Side-chain changes in a minibinder against a Streptomyces integrase

The target is an integrase from an unclassified Streptomyces, possibly just one domain of the protein. Its site is mostly helical, with a hydrophobic center bordered by arginines.

Target sequence: MSPIHLPGWGNSSLIERLAAGRRQRRIEAVPEPLRQAVVAFNASRMRAQDRARRAGTRPRSNHTLETALATLRDLAVFLVDERDENAWTLVDVDDVEAFLSTLPKGRKRRLTVLWQF

The 74-residue starting binder: NLEQLAQLIAMFKALLAISKLMLKRTQDELAEGGNSEEEAAELRRDIHTFKFMVQGFAEGLKEYQQRYAAAAAQ

This is the structural model for those sequences.
């Protein structure tokens, strides 16, 4: 690595800190009744990434986990605000379909996802 | 504990359902046509992403269903 990017830290450490910040902000945006389960979900997926790295296999990307957390955040907000549901175990297919009907389609949806911080 | 496992299972089920439906919606949009080259390329990347998410959430669901069954048997 360059002098400002010593082996074992530097750019990779910054990338991981920024990724952790994005995950944390998405978790913090989850309504409180549903948040602890999302904390557990994030920890579970981070452990799966670590297991893949130790096994020498390809871990799931930070983008995949960040997308899942954003989806859980948006679903949780919908469940609390529109369905008055405060537990993940209450979610059924009707909730999922109703949630998806609220999402913008096509280009708007993709841009909206990119701008959520 | 069984309650936390049940909540994780419910979240994986929800994410899997969302990913499958978004995949179908995206595939249908590409198949309808009328997209610019740039738009079609974005749709194909989205399709790839949703397929990857379907696989990952299905694996996660199976993992936690197995853990739940093991814990419930004790």

All structures and binding effects here are computed, and none comes from an experiment. At the start, binder helix 1 lays M11, L15 and I18 along a surface that includes target F41, L72, W88 and F99, while helix 2 offers acidic side chains to the bordering arginines. Each step applies edits to the best binder so far, called the incumbent.

1. M11L/E63K ranks far lower than the starting design. Leucine keeps most of methionine's hydrophobic neighbors but loses target V38. On helix 2, lysine gives up the glutamate's salt bridges to target R45 and R51, and the binder shifts. Reversing a charge beside arginines is a plausible cost, although the shorter side chain at position 11 may also contribute.

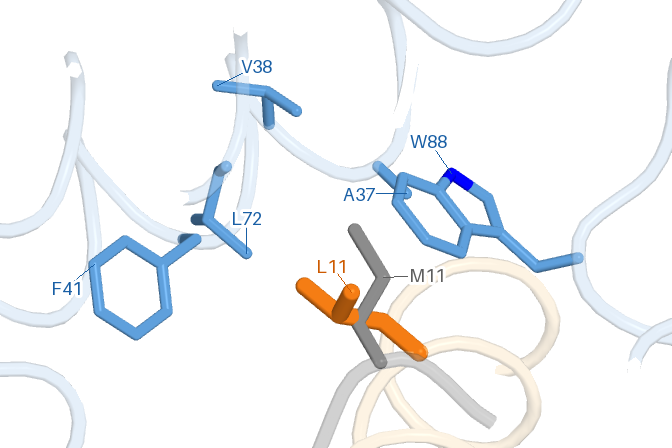
M11L beside target A37, V38, F41, L72 and W88, with the old side chain gray, the new one orange and target residues blue. Only one of the repeated predictions is pictured each time, with dashes for its possible hydrogen bonds; the discussion ignores those that don't recur across predictions.

2. L15Y/I18D/E29T is strongly disfavored by the calculation. The variant cannot be placed reliably, so only the old contacts offer clues. Binder L15 lies against target F41, T71 and L72, and binder I18 against target T71, F99 and L100, while binder E29 has no lasting partner. A bulky phenol and a carboxylate probably suit that oily surface poorly.

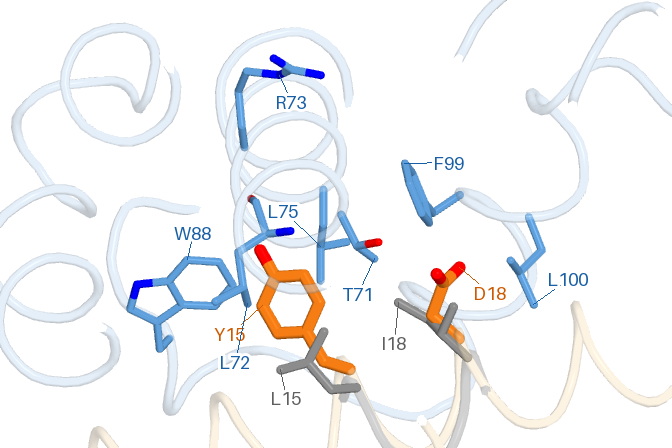
L15Y and I18D overlaid on the earlier pose, near target T71, L72, W88, F99 and L100.

3. I18L/G56D is predicted to be neutral, so the starting design stays. Leucine trades target T71 for V96 while retaining F99 and L100. On helix 2, aspartate forms salt bridges to target R45 and R60, but binder E63 loses its bridge to target R51. The gains and losses may offset each other.

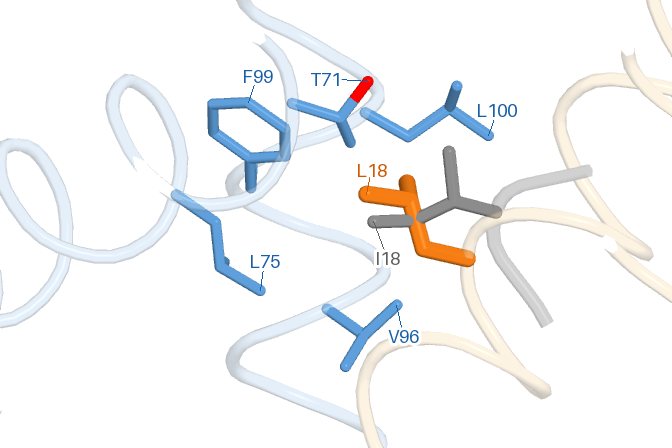
I18L among target T71, L75, V96, F99 and L100.

4. L8I/I18L/T26A gives a much poorer predicted binder. Position 8 loses target A40 and F41, position 18 touches only target V96, and position 26 no longer grazes target R109. The pose also moves. Since I18L is tolerated in step 3, I suspect the β-branched isoleucine at position 8, though it is not tested alone.

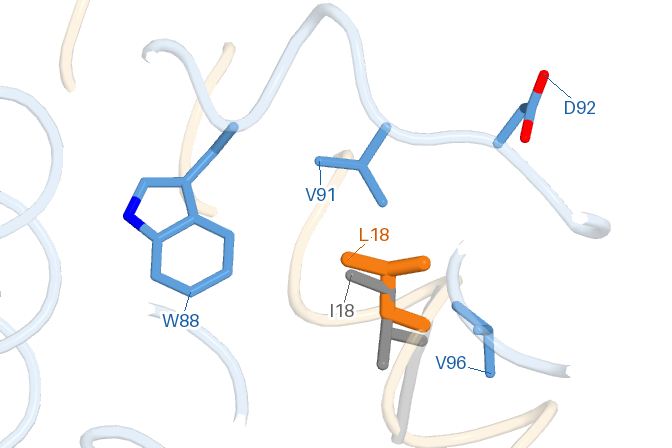
I18L near target W88, V91, D92 and V96, with the old binder overlaid on the new pose.

5. A17L/F52E ranks higher and becomes the incumbent. Alanine at position 17 reaches only target V96, whereas leucine extends to V93 as well. Glutamate at position 52 exchanges the old contacts with target R60 for a hydrogen bond to target T64, and binder T49 gains one to target H63. Wider hydrophobic coverage, the polar contacts or both could be responsible.

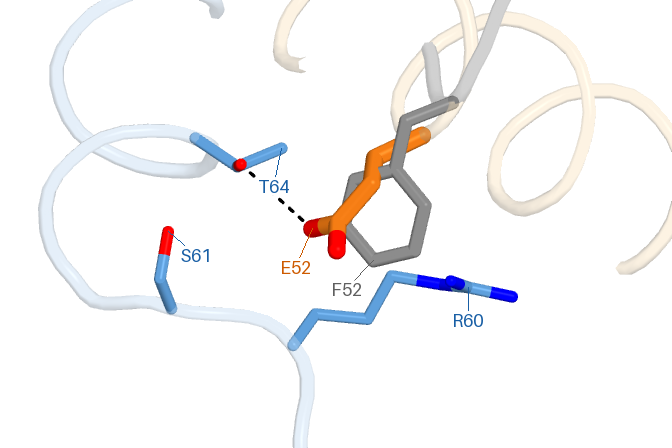
F52E beside target R60, S61 and T64.

6. M11F/E52Q is predicted to bind more weakly. The ring meets target A37, F41, L72 and W88 but misses V38, while glutamine loses the hydrogen bond to target T64. The binder shifts, taking its L8 away from target A40 and F41. Either edit could drive that rearrangement.

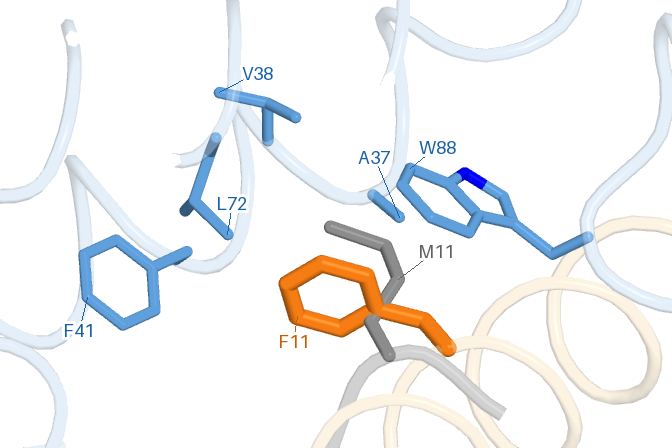
M11F among target A37, V38, F41, L72 and W88.

7. E29H/G34I leaves the ranking about the same and is not kept. In the incumbent, E29 pairs with target R109 and R110, and histidine instead rests against target R107. In the binder's loop, isoleucine loses glycine's backbone hydrogen bond to that same arginine. These peripheral interactions seem to add little, perhaps because water competes for them.

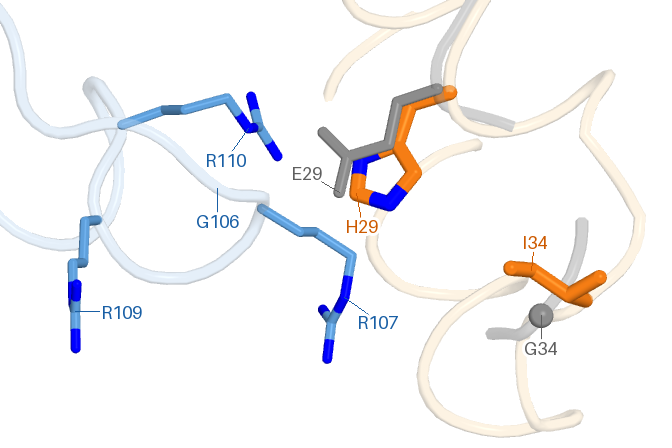
E29H and G34I near target G106, R107, R109 and R110.

8. A10T/T49S is predicted to be highly deleterious. Binder A10 fits against target W88 and T89, but threonine retains only W88. Serine at position 49 loses the hydrogen bond to target H63 and the contact with target T67. Serine still has a hydroxyl, so threonine's methyl may help seat that group, although crowding at position 10 could also explain the drop.

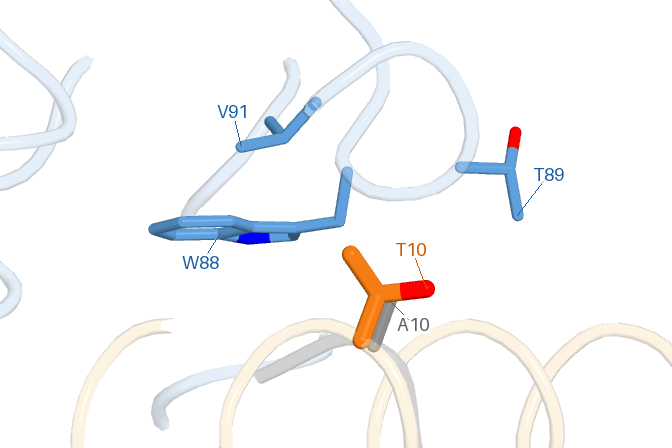
A10T beside target W88, T89 and V91.

9. M11F/I18L/G56D is predicted to bind more tightly, and all three edits join A17L/F52E in the incumbent. Phenylalanine now keeps all of methionine's neighbors, including target V38. Leucine adds target L75 and L100 to T71, V96 and F99. Aspartate bridges target R45 and R60, which glycine hardly reaches, and binder Q7 gains hydrogen bonds to target T89 and the W88 backbone. The same edits bring no gain in steps 3 and 6, so their value appears to depend on the accompanying residues.

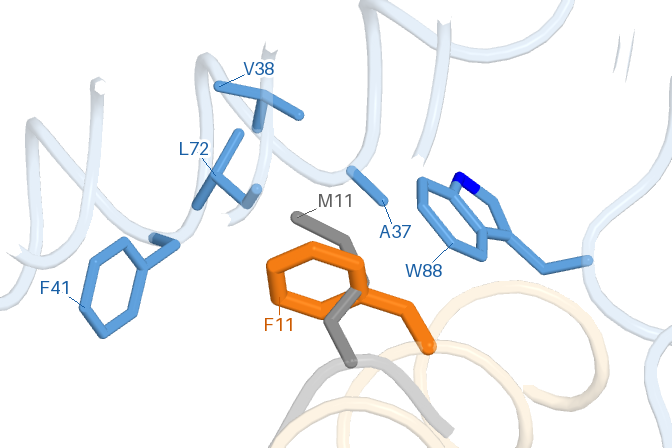
M11F surrounded by target A37, V38, F41, L72 and W88.

10. F50H/F57I ranks far below the new incumbent. Binder F57 lies against target F41 and A68, whereas isoleucine only brushes F41. Position 50 gives up just a marginal contact with target T67, so losing the ring at 57 seems the likelier cause. The hydrogen bonds from binder Q7 disappear too.

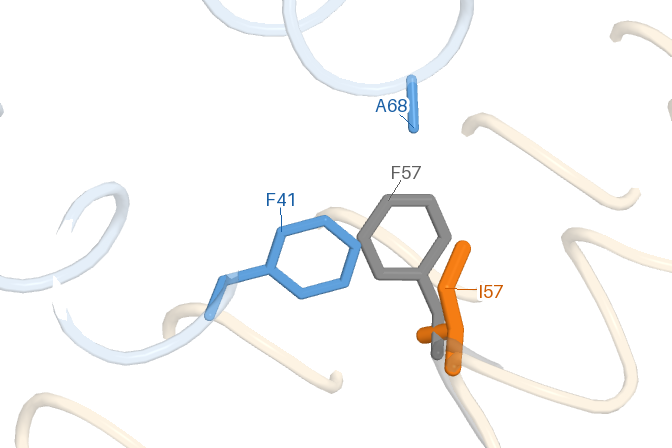
F57I beside target F41 and A68.

11. E29R/E32D/E52P is heavily disfavored. Binder positions 29 and 32 have little or no target contact before or after. Proline, however, removes the salt bridge to target R60 and the hydrogen bond to target T64, and the pose changes. Because proline lacks a backbone NH, it may also distort helix 2. The new arginine could be unwelcome near target K105 as well.

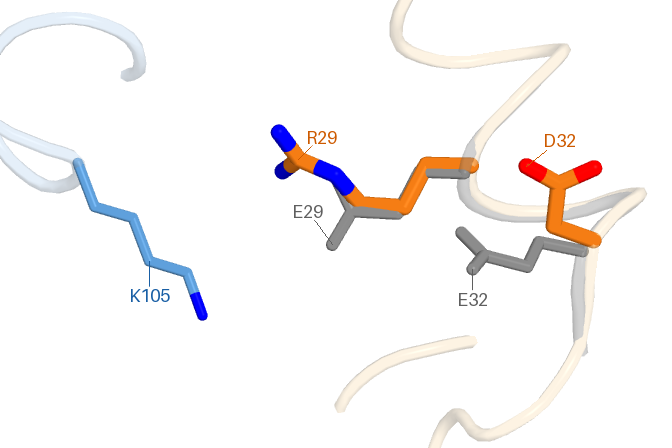
E29R and E32D with target K105, the old binder overlaid on the new pose.

12. With L8A/F11R, predicted binding is much weaker. Alanine is too short to keep leucine's contact with target A37. Arginine still lies among target F41, L72 and W88 and donates a hydrogen bond to the A37 backbone. That bond probably cannot repay the cost of moving a charge from water into a hydrophobic pocket.

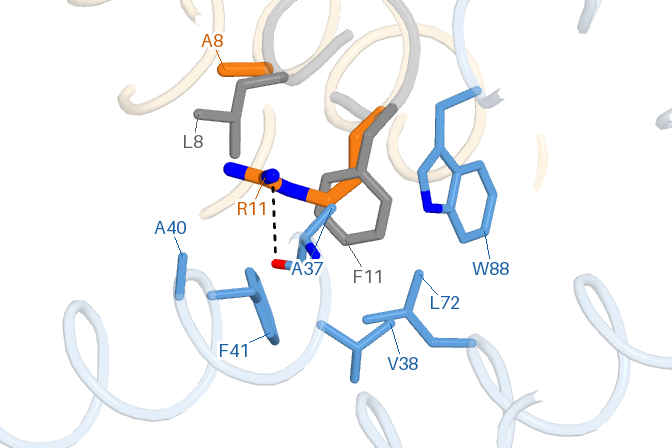
F11R and L8A with target A37, V38, A40, F41, L72 and W88.

13. Q4N/A6Q/E52R ranks about level with the incumbent, which stays. Binder positions 4 and 6 are marginal to the interface. Arginine still touches target R60, but like charges replace the salt bridge and the bond to target T64 is gone. The contacts do not readily explain this tolerance, which suggests that glutamate is dispensable here.

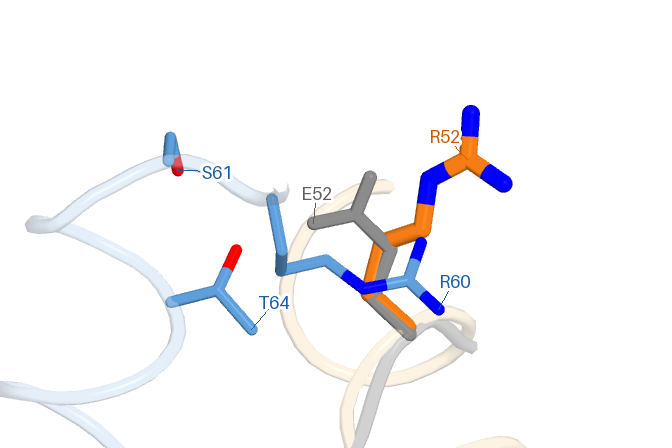
E52R beside target R60, S61 and T64.

14. Q7V/F57L makes a far poorer predicted binder. Valine cannot reproduce glutamine's hydrogen bonds to target T89 and the W88 backbone. Leucine loses hold of target F41 and A68, and the binder moves. As in step 10, both the Q7 bonds and the F57 ring are lost from the binder, so their contributions remain entangled.

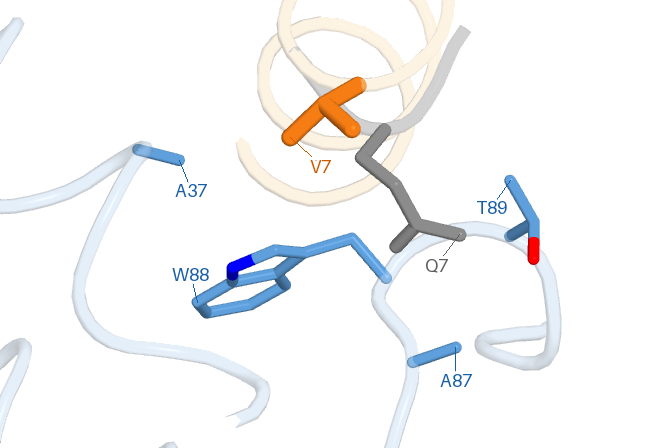
Q7V near target A37, A87, W88 and T89.

15. F11Y/F50M/E52D is strongly disfavored by the calculation. Tyrosine has the same neighbors as phenylalanine, and methionine finds target L111. Aspartate keeps the salt bridge to target R60 but not the hydrogen bond to target T64. Binder Q7 loses its hydrogen bonds as well. An unpaired tyrosine hydroxyl in the hydrophobic pocket is one plausible cost among these changes.

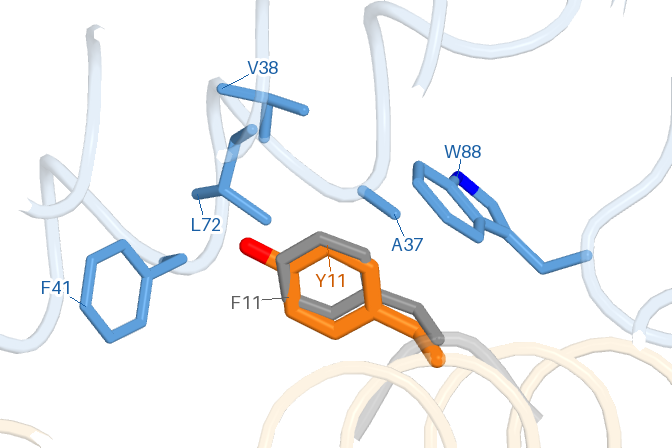
F11Y among target A37, V38, F41, L72 and W88.

16. T26S/E52F is predicted to be neutral and is not carried forward. Position 26 has no stable target partner either way. Phenylalanine rests against target R60 without glutamate's salt bridge or hydrogen bond. Together with step 13, this suggests that position 52 accepts quite different chemistries, and hints that A17L matters more in step 5.

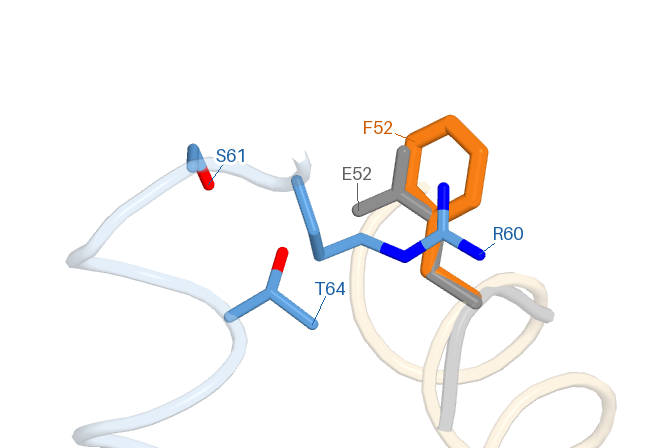
E52F beside target R60, S61 and T64.

17. F12L/N35K ranks much lower. Binder F12 leans on target F41, but leucine makes no lasting contact and the pose slips. Loop position 35 has no steady partner in either form. The missing ring is therefore the more likely cause, although extra positive charge may not suit this arginine-rich target.

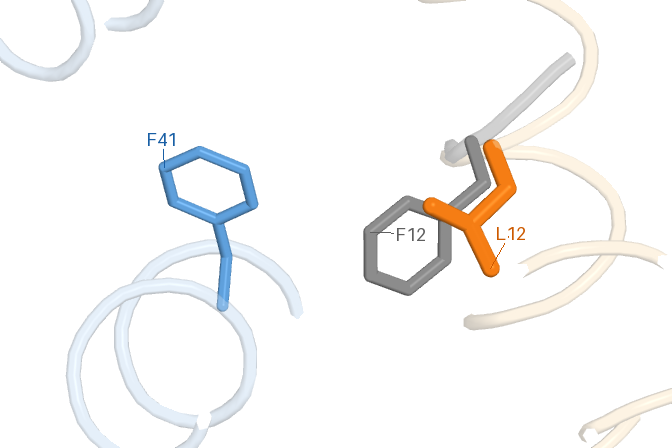
F12L beside target F41.

18. F12M/E29M is predicted to bind far more weakly. Methionine at position 12 does reach target F41, and position 29 remains marginal. Yet binder L15 and L18 both lose target L75, and L15 also loses target W88. Taken with step 17, this suggests that the rigid ring of binder F12 helps seat the rest of helix 1.

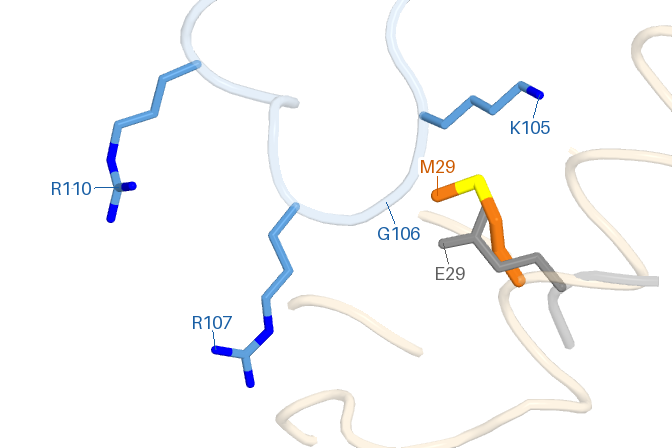
E29M near target K105, G106, R107 and R110.

19. F11I/E52F is predicted to be strongly deleterious. Isoleucine touches the same target residues as the ring it replaces, but the binder shifts and its Q7 leaves target T89. Phenylalanine at position 52 only skims target R60 and T64. Since E52F is tolerated in step 16, the smaller, branched isoleucine is the likelier cause: it may fill the pocket less well despite having the same neighbors.

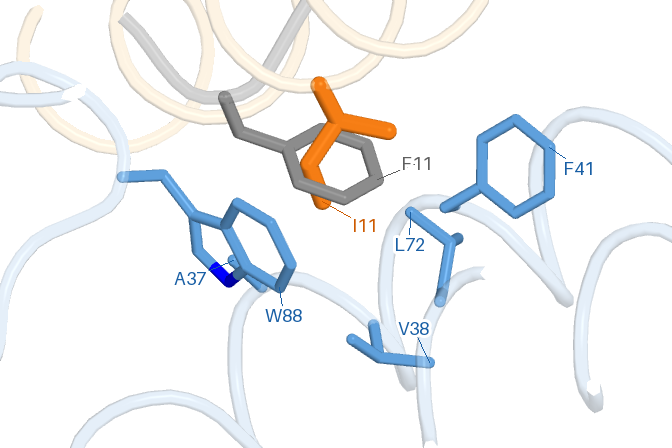
F11I among target A37, V38, F41, L72 and W88.

The best design is the incumbent from step 9, carrying M11F/A17L/I18L/F52E/G56D. It ranks far higher than the start, and its interface is predicted with confidence.

Final sequence: NLEQLAQLIAFFKALLLLSKLMLKRTQDELAEGGNSEEEAAELRRDIHTFKEMVQDFAEGLKEYQQRYAAAAAQ

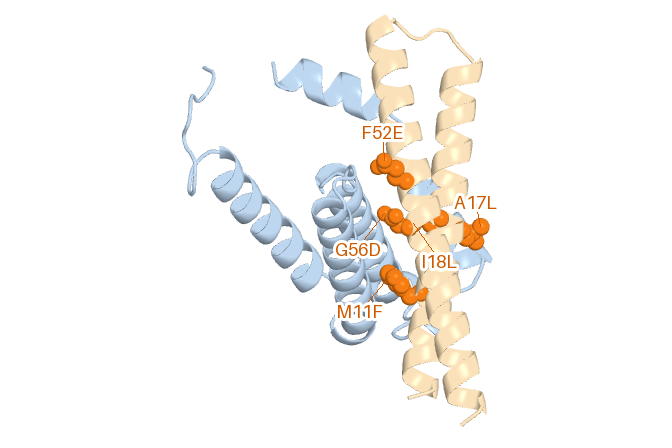
The final complex, with the target pale blue, the binder pale orange and side chains that differ from the start shown as orange spheres.

The predictions favor a well-fitted hydrophobic face on binder helix 1, though edits always come in groups and individual roles are inferred. Binder F11 occupies the pocket formed by target A37, V38, F41, L72 and W88, with binder F12 alongside on target F41. Leucines at binder positions 15, 17 and 18 continue that surface over target L75, V93, V96, F99 and L100. Beside target W88 and T89, the favored arrangement is a small alanine at binder position 10 and a hydrogen-bonding glutamine at 7.

On helix 2, the calculation favors designs with phenylalanine at 57 against target F41 and A68, threonine at 49 against target H63 and T67, and aspartate at 56 between target R45 and R60. Binder position 52 is more permissive, accepting glutamate, arginine or phenylalanine, although variants with proline, glutamine or aspartate there rank lower alongside other edits.

The predictions argue against charges or hydroxyls in the hydrophobic center, aliphatic replacements for the binder's rings at 11, 12 and 57, and lysine at binder position 63 facing the target's arginines. Even conservative swaps can rank far lower, so the favored side chains need to match this site in shape as well as polarity.